Side-chain replacements in a nanobody directed at a Gilvimarinus dehydrogenase domain

A surface that mixes greasy and polar side chains poses a double problem: a binder must cover the hydrophobic ones while replacing the water it strips from the others. The site considered here, on a dehydrogenase (DH) domain-containing protein from Gilvimarinus, is of this kind, with phenylalanine, valine and isoleucine lying among serine, glutamine, histidine and aspartate on a set of strands and nearby loops. All structures are models, and all binding effects are predicted from those models rather than measured.

Target sequence, which may represent one domain of the protein: MSLPMPTEINTHAYTPNQWVESHPASAFFAIQASYFPGVSAVLDVATKPGLNCSPSLLKSVLPSLVDCAAQLACPESLGECDISELEINHLRAWRGEPLHVIVSIEGAQHRCAVFSAQLSLAHDATEISSAQGTLSSRFSDDG

Starting nanobody (VHH): EVQLVESGGGLVQAGGSLRLSCVASGIDIEGSYLAWYRQPPGNERDWVATIFGDNIRYADSVKGRFTVSRDNAKNTLYLQMNSLEPEDTATYYCWDLIRRIWGQGTLVTVSS

Modelled complex:
């Protein structure tokens, strides 16, 4: 039985934007988020003022953005979860322009959920990368 | 099937106002991530605003002049455009971020 309260992360003690501020990706990016647990999450991502990184360094932080969105999208039934498997496909160069990062839960089982992700330039919706992976519960039911 | 249908476009004088509507079917607006984009004649599509949960983000070019809202009972997303300028002339599109579905667009022409 789910709470009748909003689908925000308050069942995990945080609003989506509060959770995001604690995530390592926020060291580099200004992130606003929304989510529906077990269904999806979206990040609106912008570079912080004064940040200047090479394209290869910027690309290396994309998994962190996916992790941020995936944690928000994680089904409540898994509790605290981690990405146990992630594949990222780079389609176009990203030079630090603002992004929309979307994670969708494609299916869930006992202690895992599979997800897909889309990373698109905010300004024209061009997809720069896609990803797929698995979220797994950090703790087993029986230890 | 999911559809987004924009309406409310037309010809308006500079300085005027116009409200666009995006009616959704097959999905609930309340549970969706949606955006407004526009495509000026002969130019590339350009982002206007995104609404996701209680968050709304606007492009710098429209902040303070455009307002996004929704009416869950009518399953409709709105774009209120005030202080219109000729540079706002474009076909305006509603976009579903997850499903990657565009509406058909509605043309706004702002005359000087």

Residues are numbered sequentially along each chain, not by an antibody scheme. In the starting complex, CDR1 lies against target F36 and S40 to V42, CDR2 reaches the region around S34 and D44, and CDR3 meets H100, I102 and Q118. The nanobody framework rests on the target loop from A122 to A125. Every replacement is made in the binder, starting from the incumbent, the best design up to that point.

The first design, G53S, alters a CDR2 glycine whose backbone hydrogen-bonds to target S34. Its predicted grip on the target is looser than the incumbent's. The serine only grazes target F36 and the bond to S34 disappears, as do those from binder T50 to target H100 and binder N55 to target N17. New contacts form elsewhere, but a side chain here probably disturbs the seating of CDR2.

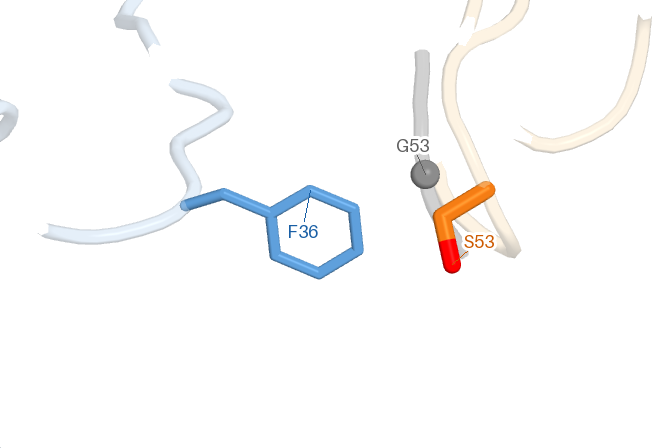
G53S near target F36, with the old binder laid onto the new pose; in close-ups the old side chain is gray, the new one orange and target residues blue. Throughout, dashed lines are the polar contacts of just the one model drawn; the description keeps to bonds found in a majority of the models.

N55H replaces a CDR2 asparagine that hydrogen-bonds to target N17 and the backbone of A33. According to the prediction, this variant binds better, and it becomes the incumbent. The histidine gives up those bonds and lies against target Q32, suggesting that a flat ring on this glutamine is worth more than the amide's polar contacts.

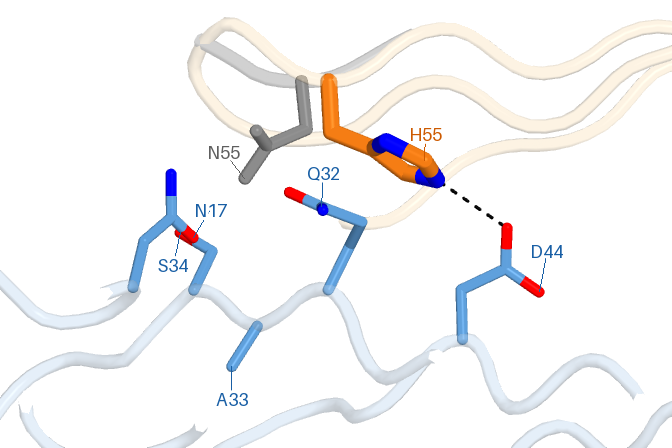
N55H with target N17, Q32, A33, S34 and D44.

H55S exchanges that ring, and its contact with target Q32, for a small hydroxyl side chain. The resulting binder is predicted to be a much weaker hit. Serine makes no lasting contact, apparently lacking the reach, and binder Y33 also loses its hold on target A41 and the S40 backbone.

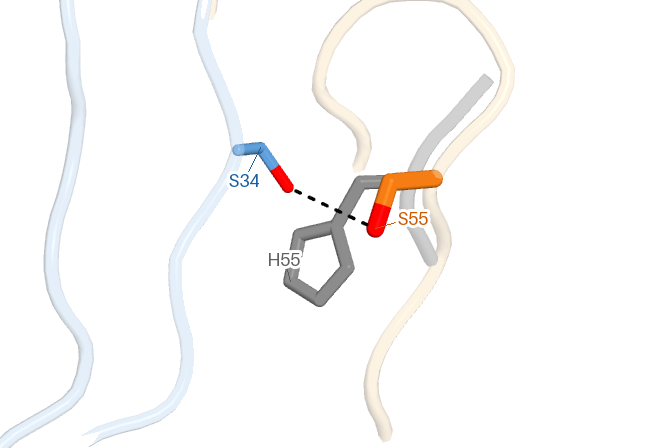
H55S near target S34, with the old binder laid onto the new pose.

G31S and G53R together replace glycines that, in the incumbent, lightly brush target F36 and S34, respectively. The computed grip is far looser, and the model cannot place the binder reliably. Arginine may crowd the interface, although the two effects cannot be separated.

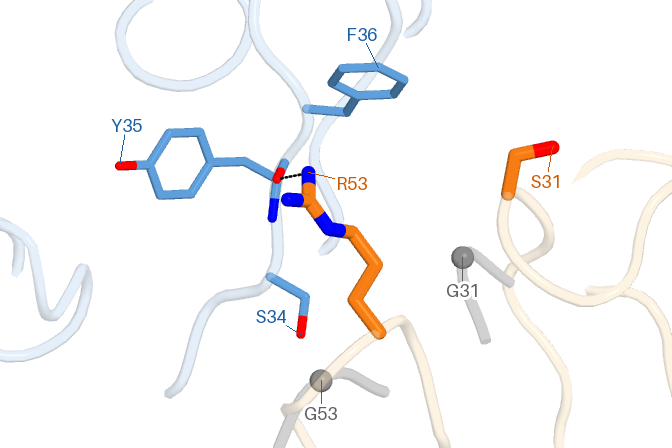
G31S and G53R with target S34, Y35 and F36.

G31A and G53T put alanine and threonine at the same lightly contacting positions. This variant is predicted to bind worse than the incumbent. Both new side chains meet target F36; binder Y33 shifts its packing from target S40 toward S34, and binder H55 gains a hydrogen bond to Q32. The added contacts do not explain the decline, but every design with a side chain at position 53 has fallen short.

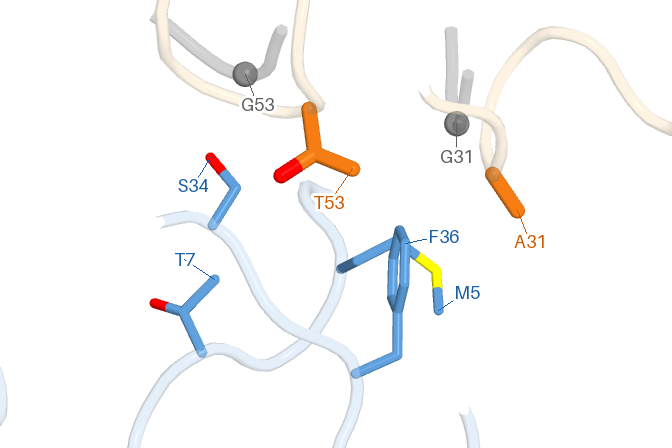
G31A and G53T with target M5, T7, S34 and F36.

The next design combines T50S and R100L. Binder T50 has only marginal contact with target D44 and H100, whereas R100, in CDR3, hydrogen-bonds to target Q118, S120 and the A125 backbone. The pair yields a far weaker predicted hit. Serine just reaches D44, leucine just reaches Q118, and binder L97 leaves target I102. Loss of the arginine's hydrogen bonds is a plausible cause, though T50S may contribute.

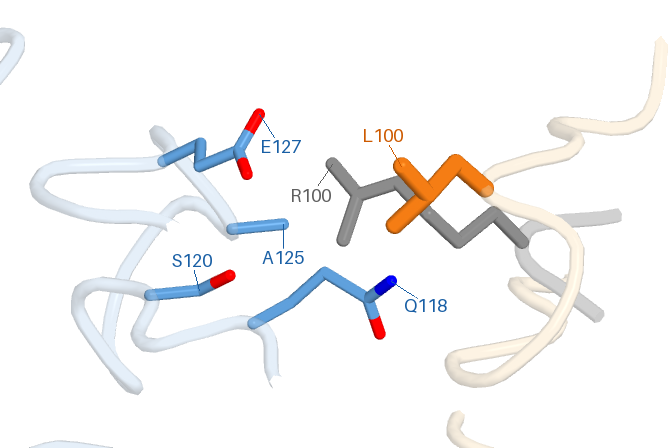
R100L with target Q118, S120, A125 and E127.

F52E and R57S alter two CDR2 residues: the phenylalanine covers target S34, V42 and D44, and the arginine forms a salt bridge with D44. The modelled grip is much looser, with no dependable binding geometry. Together the replacements remove a hydrophobic cover and a positive charge while introducing an acid near D44, any of which could be costly.

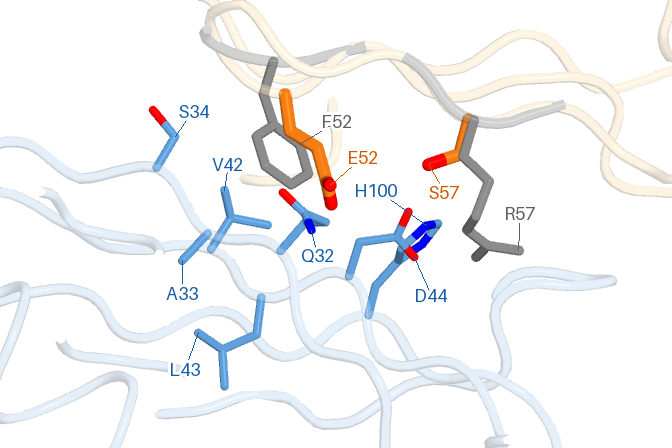
F52E and R57S laid onto the earlier design's pose, with target Q32, S34, V42, D44 and H100.

H55D substitutes a carboxylate for the ring resting on target Q32. The prediction has this variant binding far worse, and no well-defined complex emerges. Aspartate offers little surface to Q32 and may be repelled by nearby target D44.

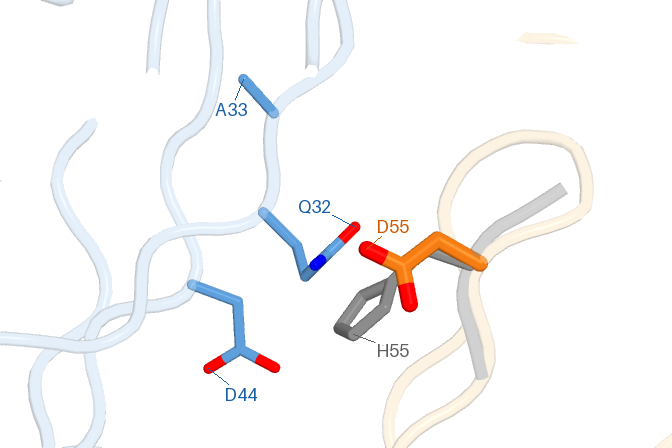
H55D laid onto the earlier design's pose, with target Q32, A33 and D44.

Y33V shortens a CDR1 tyrosine that spans target F36, S40, A41 and V42 and hydrogen-bonds to both the side chain and backbone of S40. This binder is expected to be a much weaker hit, and its placement is uncertain. Valine has no hydroxyl and is presumably too short to cover the patch.

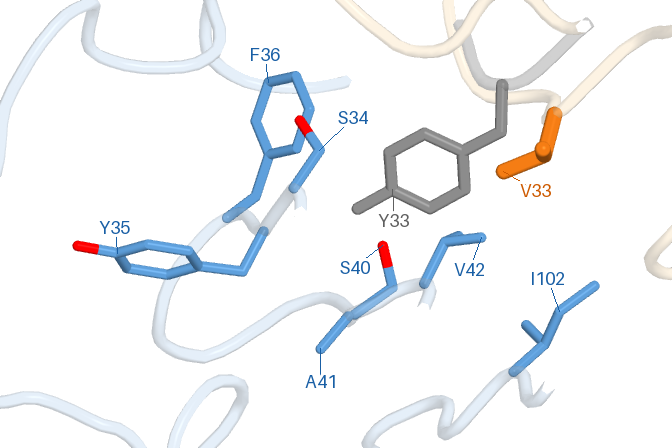
Y33V with target S34, F36, S40, A41, V42 and I102.

R100V changes, this time alone, the arginine bonded to target Q118, S120 and A125. The predicted grip is far looser. The binder adopts a different pose, with the valine against target D67, which suggests that the arginine's polar contacts help fix the original orientation.

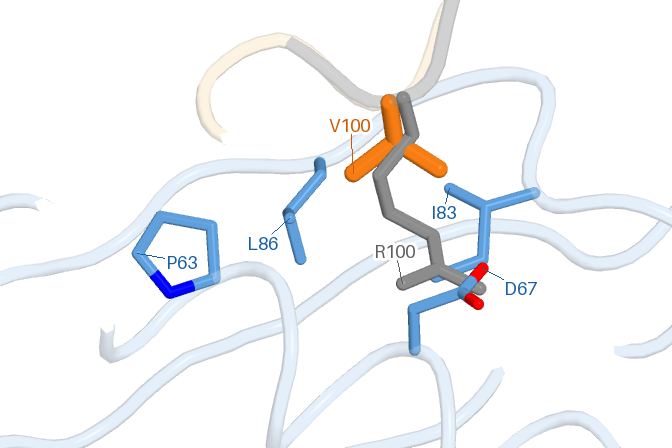
R100V with target P63, D67, I83 and L86, the old binder laid onto the new pose.

G31Y and Y33W enlarge both the glycine skimming target F36 and the tyrosine bonded to target S40. According to the prediction, the variant binds much worse. Y31 meets F36, and W33 covers target S34, Y35, F36 and V42 but no longer engages S40 or A41. Extra aromatic surface seems not to compensate for those losses, although neither replacement is isolated.

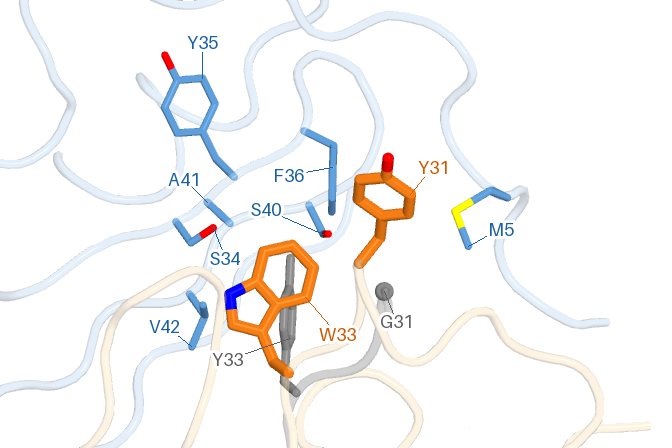
G31Y and Y33W with target S34, Y35, F36, S40, A41 and V42.

I98N replaces a CDR3 isoleucine in slight contact with target S40, I102 and S104. The computed result is a far weaker hit with no settled pose. Such faint contacts do not account for so large an effect; a hydrophobic side chain may be needed beside I102 or to shape the loop.

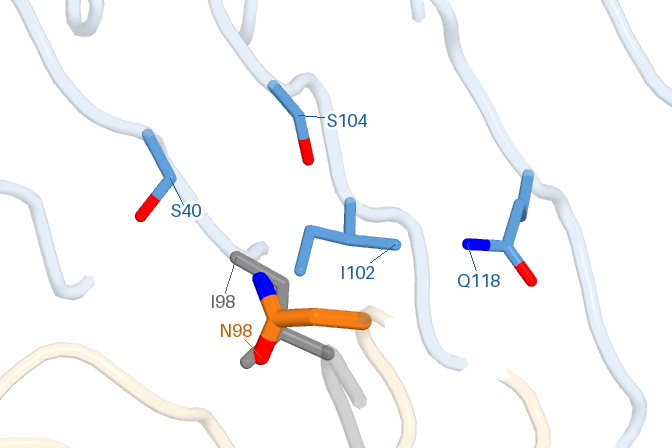
I98N with target S40, I102, S104 and Q118.

L97I substitutes an isomer for the CDR3 leucine that rests on target H100 and I102. The grip is predicted to be much looser, and the binder finds no reliable position. Size and hydrophobicity are essentially unchanged, so branching next to the backbone is the likely difficulty.

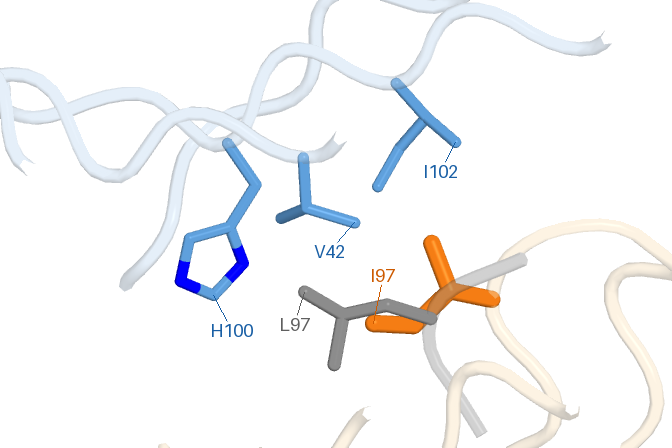
L97I with target V42, H100 and I102.

T50Q and I98L modify two residues at the margin of contact, T50 near target D44 and H100, and I98 near target S40, I102 and S104. This variant is predicted to bind better and becomes the incumbent. Q50 hydrogen-bonds to both D44 and H100, while L98 settles against I102. Binder Y33 extends to target S34 and I102, and binder F52 shifts its packing from S34 and D44 to H100. Glutamine's longer reach and leucine's fit may both help, and credit cannot be assigned to either.

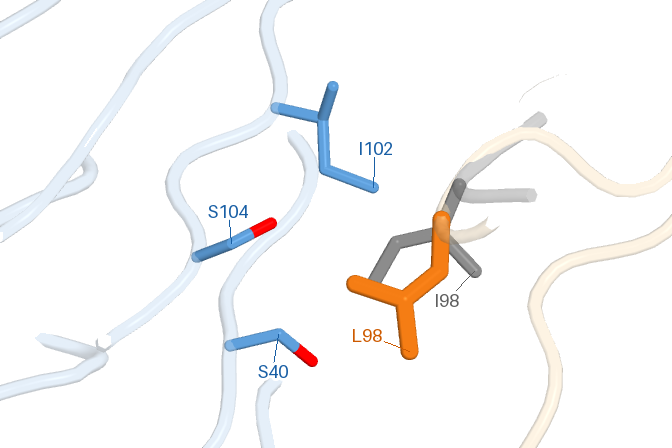
I98L with target S40, I102 and S104.

R57E reverses the charge of the residue salt-bridged to target D44. The binder is a far weaker hit in the prediction, with no trustworthy pose. An attraction has probably become a repulsion, consistent with the earlier design that lacked this arginine.

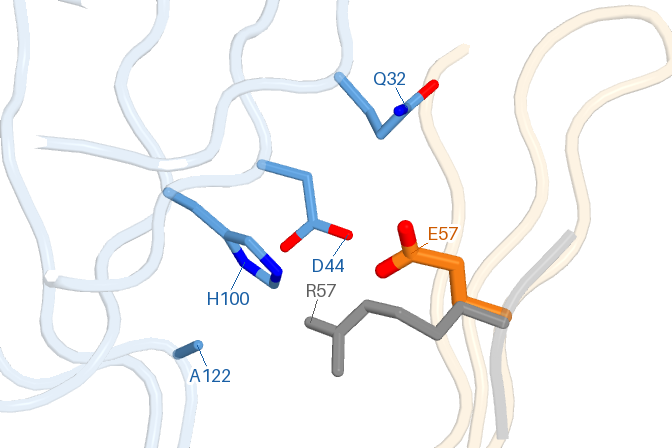
R57E laid onto the earlier design's pose, with target Q32, D44, H100 and A122.

R100P replaces the arginine that, in the present incumbent, lies along target Q118 and hydrogen-bonds to it. The expected grip is much looser, and the complex is poorly defined. Like leucine and valine, proline cannot supply that bond, and it may also distort CDR3.

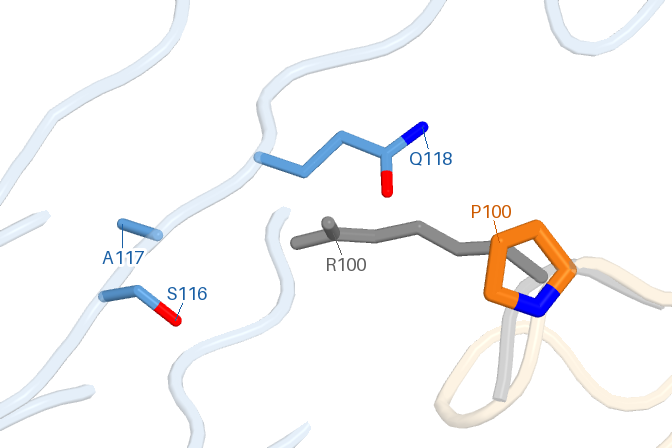
R100P with target S116, A117 and Q118.

F52L trims the phenylalanine that now contacts target V42 and H100 and hydrogen-bonds through its backbone to S34. The prediction indicates better binding, and this design becomes the incumbent. Leucine keeps the S34 bond and the V42 contact but releases H100. Binder R100 regains its bond to target S120, while binder L98 loses contact with I102. The contacts give no clear explanation, though a smaller hydrophobic residue may fit more easily beside Q50.

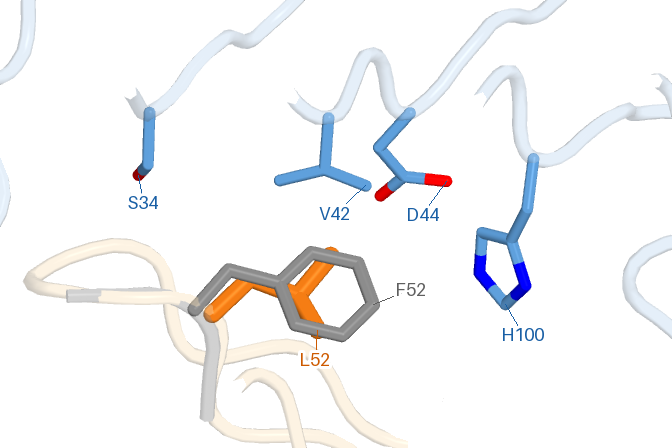
F52L with target S34, V42, D44 and H100.

L97V shortens the leucine lying on target H100 and I102. This binder is predicted to be a much weaker hit and cannot be positioned with confidence. Valine shares isoleucine's branching next to the backbone, reinforcing the inference that this position needs leucine's shape.

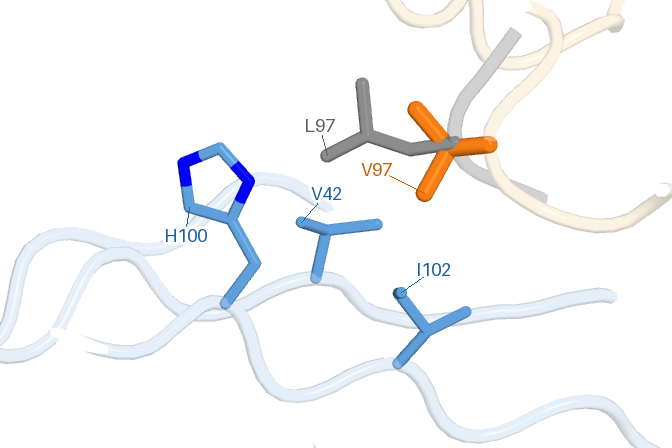
L97V with target V42, H100 and I102.

The best design overall carries T50Q, F52L, N55H and I98L. It is predicted to bind far better than the starting nanobody, with a confidently modelled interface in which binder H55 also hydrogen-bonds to target D44 and binder L98 rests on target S40.

Final sequence: EVQLVESGGGLVQAGGSLRLSCVASGIDIEGSYLAWYRQPPGNERDWVAQILGDHIRYADSVKGRFTVSRDNAKNTLYLQMNSLEPEDTATYYCWDLLRRIWGQGTLVTVSS

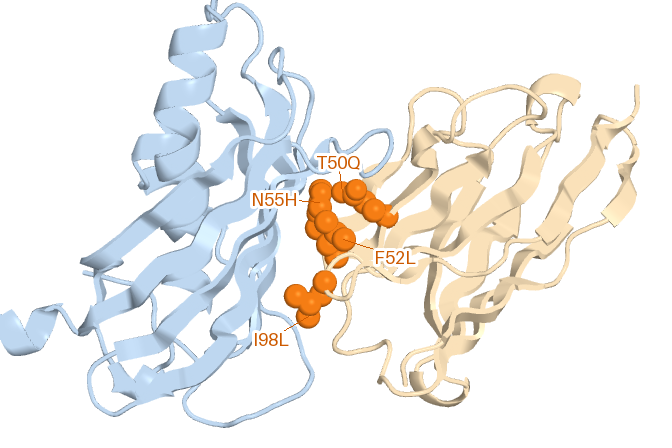
The final complex, with the target pale blue, the binder pale orange and the side chains that differ from the start shown as orange spheres.

For this target, the predictions favor a hydrophobic center with long polar side chains around it. In the center, binder Y33 covers the patch around target F36 and V42 while bonding to S40, L52 sits on V42, and L97 rests on H100 and I102, with a further leucine at 98. Target D44 is best met by hydrogen-bond donors and positive charge, supplied by binder Q50, H55 and R57, and target Q118 and S120 by binder R100. Framework residues Y37, W47, W95 and W102 hold the target's A122 to A125 loop but were not varied. The predictions argue against acids facing D44, nonpolar replacements at binder position 100, small side chains at 33 or 55, valine or isoleucine at 97, and asparagine at 98. Glycine remains the preferred residue at 53, and no design that replaces G31 shows a predicted gain.